The target is a bacterial hydrogenase maturation protease.

Target sequence: MGLVVKIEDLLHQKTCIVGMGNYLKRDDAAGLFVVEGLKKRGVPGGVILMNVEDVPENYAYQIAELDCDNVLIVDAVQSGGEVGSVLFGRLCEMEEIAGDYSTHKLSLALTGKILEKYHKKVWLLGIEVRDTGFGAGLSNEVNQSVRLICDLIVDYITEDQKEPVYEH

Starting minibinder sequence: SDDEDDADAKALGLSPEDRREYKRLKKDIMRRVIDIDPEELMDPDWIELNASIAAKMANRGITLEGLRQLVAALKAFAAR

The two are predicted to dock like this:
Amino acid sequence: MGLVVKIEDLLHQKTCIVGMGNYLKRDDAAGLFVVEGLKKRGVPGGVILMNVEDVPENYAYQIAELDCDNVLIVDAVQSGGEVGSVLFGRLCEMEEIAGDYSTHKLSLALTGKILEKYHKKVWLLGIEVRDTGFGAGLSNEVNQSVRLICDLIVDYITEDQKEPVYEH
Amino acid sequence: SDDEDDADAKALGLSPEDRREYKRLKKDIMRRVIDIDPEELMDPDWIELNASIAAKMANRGITLEGLRQLVAALKAFAAR
């Protein structure tokens, strides 16, 4: 039984948040919209934001060279859950527990192996999707989850950065 | 974003104080879902609860009491 790490704890460490998906495949763009939403809100320094679209493996060595200990991949998943459902965990554990959890499983597995070889801890924030047909824009359920995820992440980062000054 | 959530809360006739609680509850629900232990992800009870949360959160007309019930259900699951 592995030690549970919460996303808040992750965000208080050096973290790169990587969005993936395809802007022309409806809900498949969910991860891209999370990163874009974070960019629009303005994230204080210390968190690196990247969109790698549907080719995260092309960025694996670039990410491995970044000054971060943790890589949070945000991606659309199809794990049998209801559209808009959200899950979080260590990528390697997800591969052991769920078979076809991501619309980009092979690309994630390769990227994860490269990053873990370079001593990065790789985490998945998955958003359950259904509509990945040709077209732009997210379904209502997925859009709601994306907005709440962005708001939550910003709260954790800014709250920590803005805590009261202590005597030193 | 906050603008769309605020519009939903206004459409329900919520006071400014209740609108803040409405938005807070939505974020608390998301936090609790994200914090679930990975080993619970394949538990049938979790799968059913998580699906119910997603469907109800997508309902733009969900009430403040509805959100409180979702938080209570998440707390009950964690306490089992």

All structures and binding outcomes described here come from computational prediction, and none has been measured in the laboratory.

## Variant 1: D35N

The edit D35N, in the binder's second helix, leaves predicted binding essentially unchanged. It swaps a carboxylate for a neutral amide of similar size. Neither the starting design nor the variant has a reliable placement on the target, so there are no contacts to compare. The starting design remains the parent sequence.

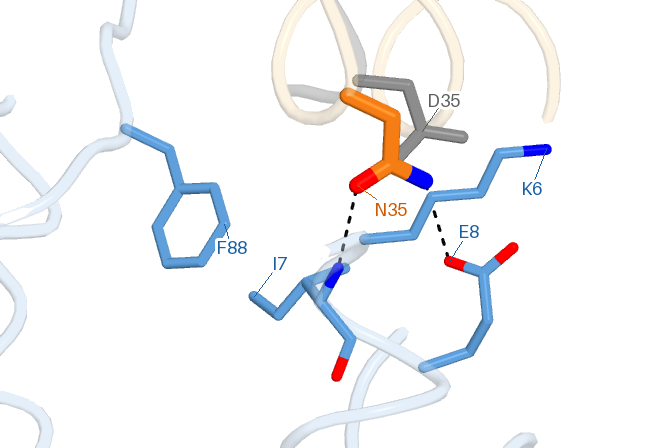
D35N near target K6, I7, E8 and F88, with the old side chain in gray, the new one in orange and target residues in blue. Here and below, any dashes link polar atoms that lie close in one sampled model; some don't hold up in repeat predictions, and the text doesn't count them.

## Variant 2: K26R

With K26R, also in the second helix, computed binding goes down. Arginine keeps the positive charge but carries it on a broader, flat group. The binder's placement is still uncertain, so the loss cannot be traced to a contact. K26 stays.

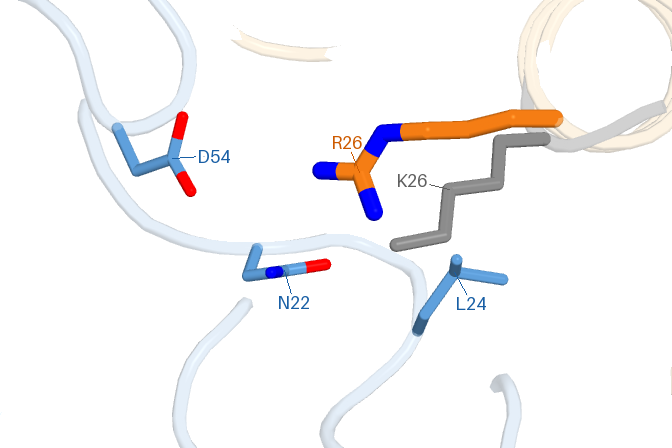
K26R with target N22, L24 and D54, the old binder superimposed on the new pose.

## Variant 3: S1L

S1L makes the binder's N-terminal residue hydrophobic, and predicted binding is about the same. The complex is poorly defined with either serine or leucine, and the edit is not kept.

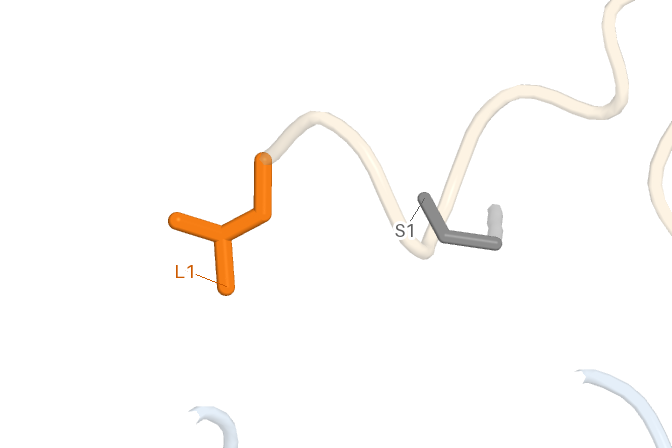
S1L, with the old binder superimposed on the new pose and no target residue near enough to show.

## Variant 4: E40N

The E40N variant is predicted to bind more tightly. The binder now takes a defined position on the target, although N40, in the loop after the second helix, makes no lasting contact with it. Removing a negative charge or changing the loop's preferred shape may help indirectly, but the contacts do not show how. E40N enters the parent sequence.

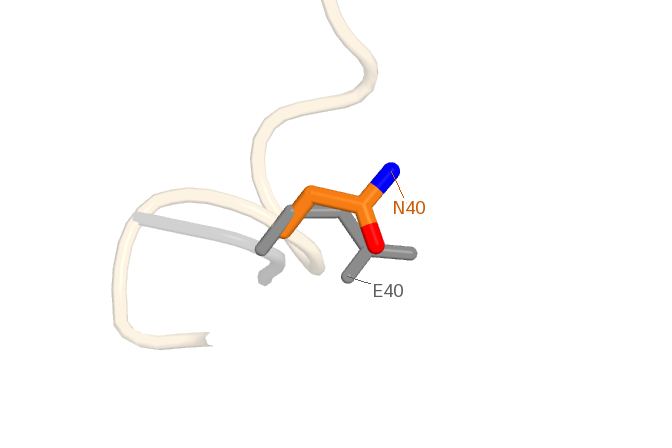
E40N, with no target residue near enough to show.

## Variant 5: I34W

I34W, in the second helix, sharply reduces predicted binding. In the parent sequence, I34 rests against a hydrophobic patch formed by target I7 and the strand residues V86, F88 and L125. With tryptophan, the model can no longer place the binder reliably. The large, rigid indole probably does not fit a space that suits isoleucine, and I34 is retained.

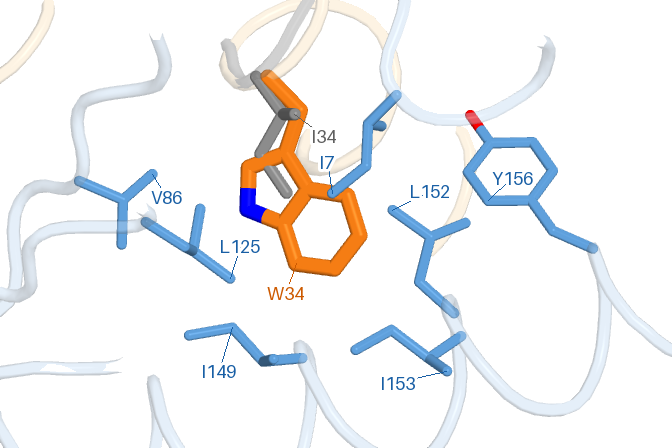
I34W among target I7, V86, L125, I149, L152, I153 and Y156.

## Variant 6: S1D

Computed binding holds roughly level with S1D. Binder S1 only grazes target R41 and R147, and aspartate forms no lasting contact despite its complementary charge. Elsewhere, binder D2 meets target D151 and binder D35 forms a hydrogen bond to the backbone of target I7, with no net benefit. The terminal side chain seems to matter little, and serine stays.

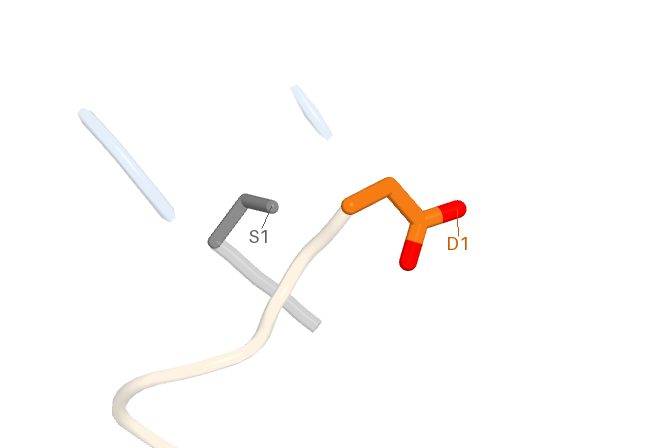
S1D, with the old binder overlaid on the new pose and no target residue within drawing range.

## Variant 7: R60Y

R60Y, in the loop after the binder's third helix, is expected to hurt binding. R60 lies close to target R147, so a neutral tyrosine might seem a way to relieve repulsion between like charges. Instead the binder's placement becomes uncertain. The contacts do not explain this, and the parent sequence keeps R60.

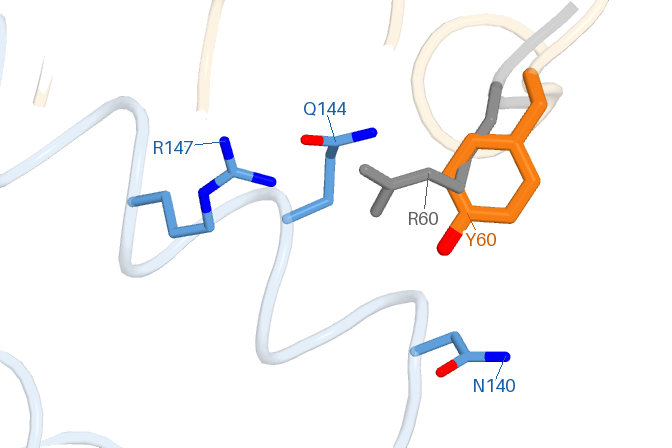
R60Y beside target N140, Q144 and R147.

## Variant 8: M57K

With M57K, in the third helix, computed binding falls steeply. M57 makes only light contact with Q144 and L148 on a target helix, yet the lysine variant has no well-defined pose. A charged group may be poorly tolerated beside L148, or methionine may support the binder's own fold. The edit is discarded.

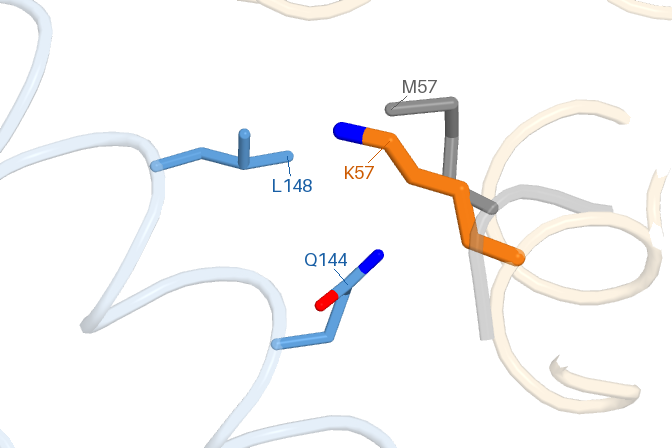
M57K near target Q144 and L148, with the variant superimposed on the earlier design's pose.

## Variant 9: A51N

A51N, in the third helix, is expected to give a much stronger binder. A51 simply rests against E82 in a target loop. Asparagine touches both G81 and E82 and forms a hydrogen bond to the E82 backbone. A short amide suits such a loop, where backbone polar groups are often free to accept a partner.

The wider interface also shifts. Binder K26 gains a hydrogen bond to target Q144 and binder M30 reaches target L152, while binder D3 comes close to the like-charged target D151. The salt bridge from binder D5 to target R147 is lost, as are the contacts of binder A54 with target G84 and binder A58 with target N140. The gain probably reflects both the new backbone bond and this reseating. A51N joins E40N in the parent sequence.

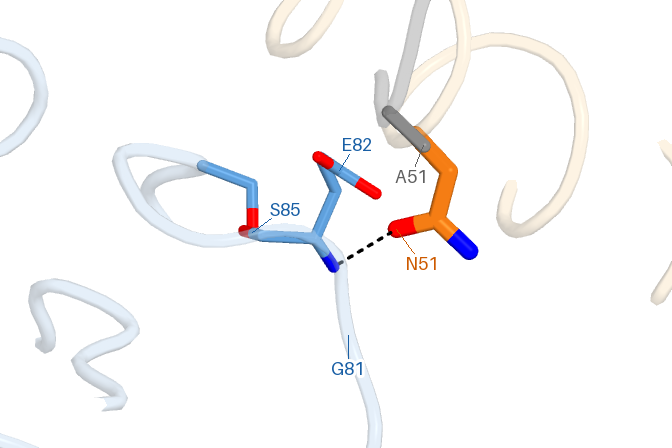
A51N with target G81, E82 and S85.

## Variant 10: M57Y

The M57Y variant is predicted to bind far more weakly. In the parent sequence, the backbone of M57 forms a hydrogen bond with target Q144. Tyrosine has the same backbone groups, yet the binder loses its defined position. Since both a charged chain and an aromatic ring are unfavorable here, the site may need methionine's combination of flexibility and nonpolar character. M57 stays.

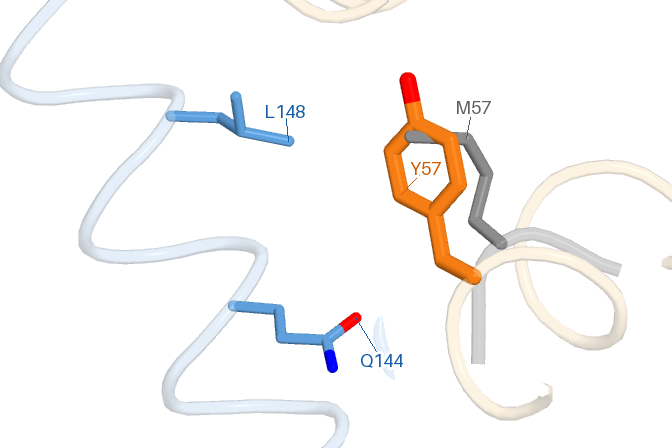
M57Y beside target Q144 and L148.

## Variant 11: A54K

Predicted binding is greatly reduced by A54K. Binder A54 lies one helical turn from N51 and sits against target E82 and S85. Lysine could in principle pair with the glutamate, but no dependable pose emerges. The third helix probably approaches too closely here to leave room for a long side chain, and alanine is retained.

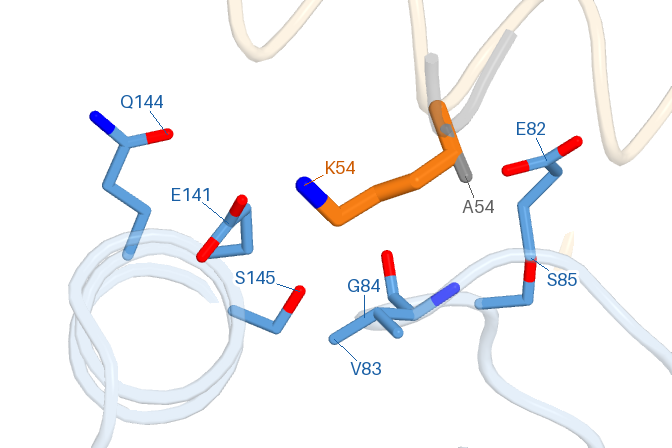
A54K among target E82, V83, G84, S85, E141, Q144 and S145.

## Variant 12: K26L

K26L makes computed binding go down sharply. Binder K26 lays its hydrocarbon chain against target L148 and forms a hydrogen bond to target Q144, whereas leucine keeps only the L148 contact. Binder M30 also leaves target L152, while binder K27 gains contact with target D151 and binder D3 moves away from it.

The lost hydrogen bond is a likely cause. Arginine was also unfavorable, although in a design without a defined pose, so lysine's slender shape may matter along with its polar tip. The parent sequence keeps K26.

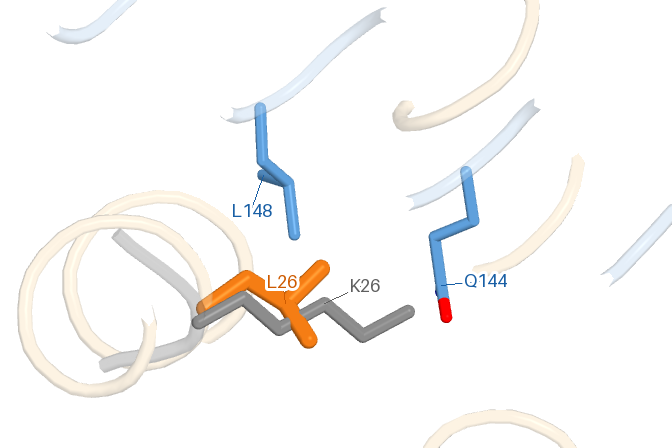
K26L with target Q144 and L148.

## Variant 13: D37A

D37A, near the end of the second helix, improves predicted binding. D37 has no persistent target contact, whereas alanine rests on target F88, and the neighboring binder P38 now does so too. Replacing a carboxylate with a methyl group plausibly lets this end of the helix settle against the aromatic ring.

Further along, binder K26 adds packing against target Q144 and binder K27 against target D151. Binder D3 moves away from the like charge of D151, and binder V33 loses touch with target V86. D37A is carried forward with E40N and A51N.

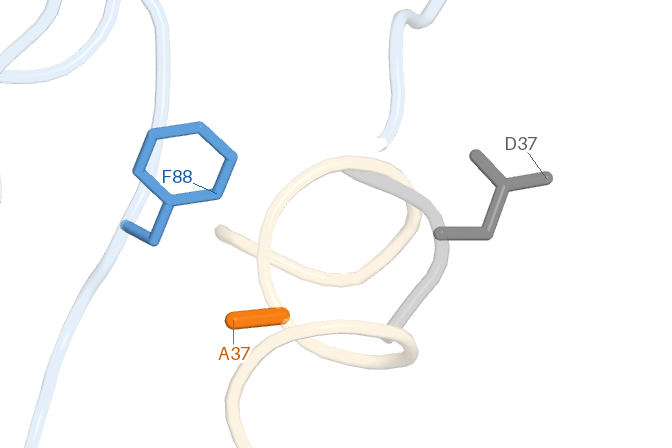
D37A and target F88, with the old binder superimposed on the new pose.

## Variant 14: I34L

The I34L variant is expected to be a weaker binder. Leucine keeps isoleucine's contacts with target I7 and V86 but loses F88 and L125. Binder V33 regains target V86, but binder A37 and P38 both leave target F88, and binder K26 no longer packs against target Q144. Leucine has the same size as isoleucine and branches one carbon further out. Together with I34W, this suggests that the patch selects for shape as well as hydrophobicity. I34 stays.

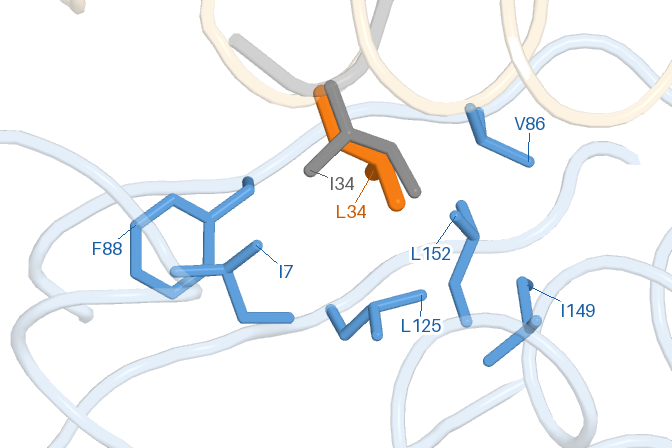
I34L among target I7, V86, F88, L125, I149 and L152.

## Variant 15: A55L

With A55L, in the third helix, predicted binding is reduced. Both side chains touch only target E82, so the added hydrocarbon finds no nonpolar partner, and binder K26 loses its packing against target Q144. The extra bulk may nudge the binder out of position. The edit is not adopted.

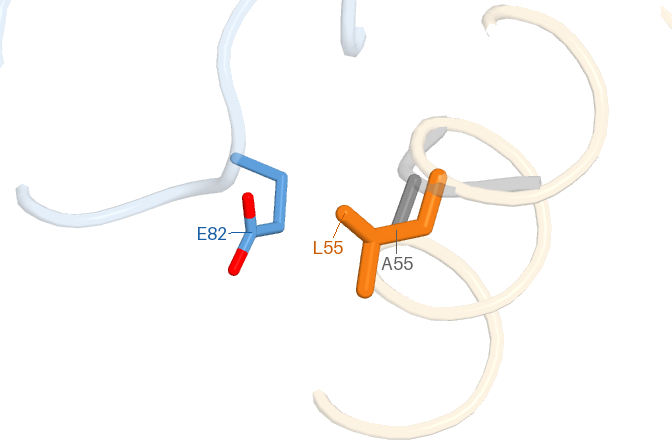
A55L beside target E82.

## Variant 16: A37M

Computed binding goes down with A37M. Methionine keeps alanine's contact with target F88 and also reaches target L87, but binder I34 loses target V86. The longer side chain seems to gain a peripheral contact at the expense of a central one. Alanine, which outperforms both aspartate and methionine in the predictions, remains.

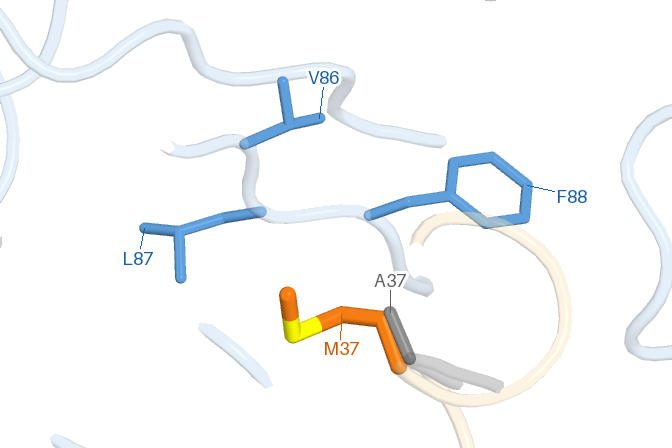
A37M with target V86, L87 and F88.

## Variant 17: K27R

The K27R variant is predicted to bind much more weakly. From the second helix, K27 lies against target D151 and L152 and forms a salt bridge with target D155. Arginine bridges to both aspartates and still packs against D151, but gives up L152. Binder E4 gains contact with target R147, while binder K26 loses its packing against target Q144.

Exposed salt bridges often add little because their charges are already well solvated. Here the added pairing apparently cannot offset the lost packing, although the size of the drop is hard to explain from contacts alone. K27 is retained.

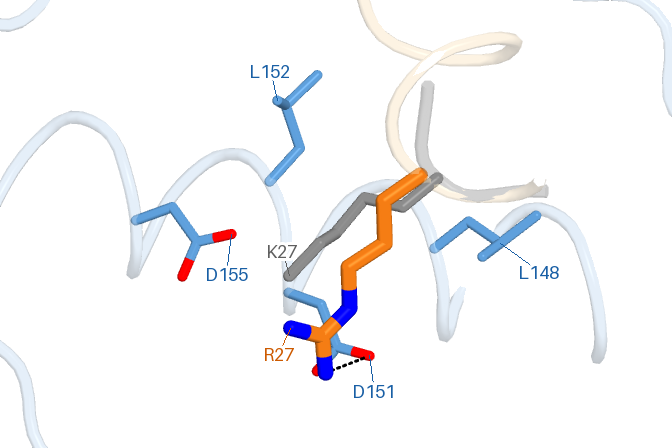
K27R with target L148, D151, L152 and D155.

## Variant 18: P38E

P38E, at the end of the second helix, is expected to hurt binding. Proline lies against target V4 and F88. Glutamate keeps F88, loses V4 and brings its negative charge close to target E93. Binder A37 also leaves target F88, while binder K27 gains packing against target D155. Charge repulsion and the loss of proline's compact nonpolar ring probably both contribute. P38 stays.

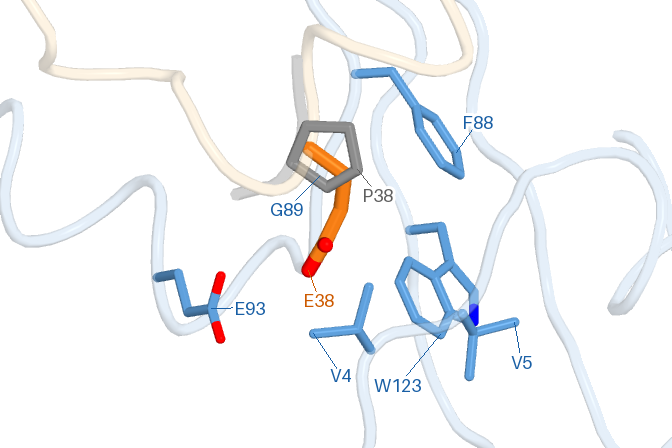
P38E among target V4, V5, F88, G89, E93 and W123.

## The best design and what the target favors

The best design carries E40N, A51N and D37A. It has a confidently modelled interface and is predicted to bind far more tightly than the starting design.

Final sequence: SDDEDDADAKALGLSPEDRREYKRLKKDIMRRVIDIAPENLMDPDWIELNNSIAAKMANRGITLEGLRQLVAALKAFAAR

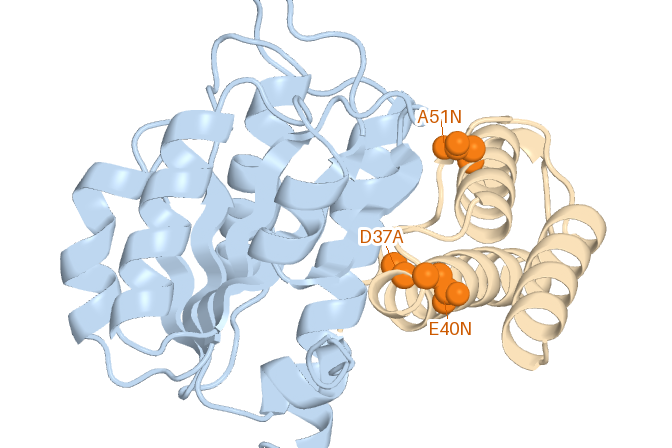
The final complex, with the target in pale blue, the binder in pale orange and the side chains that differ from the start as orange spheres.

The predictions favor a closely fitted hydrophobic center supplied by the binder's second helix. Isoleucine at position 34 covers target I7, V86, F88 and L125, while compact, nonpolar A37 and P38 lie against target F88. Binder M30 packs against target V86, S145, L148 and I149, binder R31 against target L152 and Y156, and binder L41 and M42 against target I97, although no variant tests these four positions.

Along the target helix bearing Q144 and D155, the predictions favor lysines at binder positions 26 and 27, each combining packing with a polar contact, and methionine at 57. At the target's G81–V86 segment, they favor N51 for its backbone hydrogen bond, with small alanines at 54 and 55. Binder N50, also untested, bonds to the backbone of target V86. Asparagine is preferred to glutamate at binder position 40 even without a steady contact.

The edits to avoid are those that add bulk at binder positions 34, 37, 54 or 55, change the branching at 34, put a charge or an aromatic ring at 57, or place an acid near target E93. Replacing K26, K27 or R60 is also disfavored in the variants tried. On this target, an extra contact or salt bridge is not expected to help if it disturbs the packing already in place.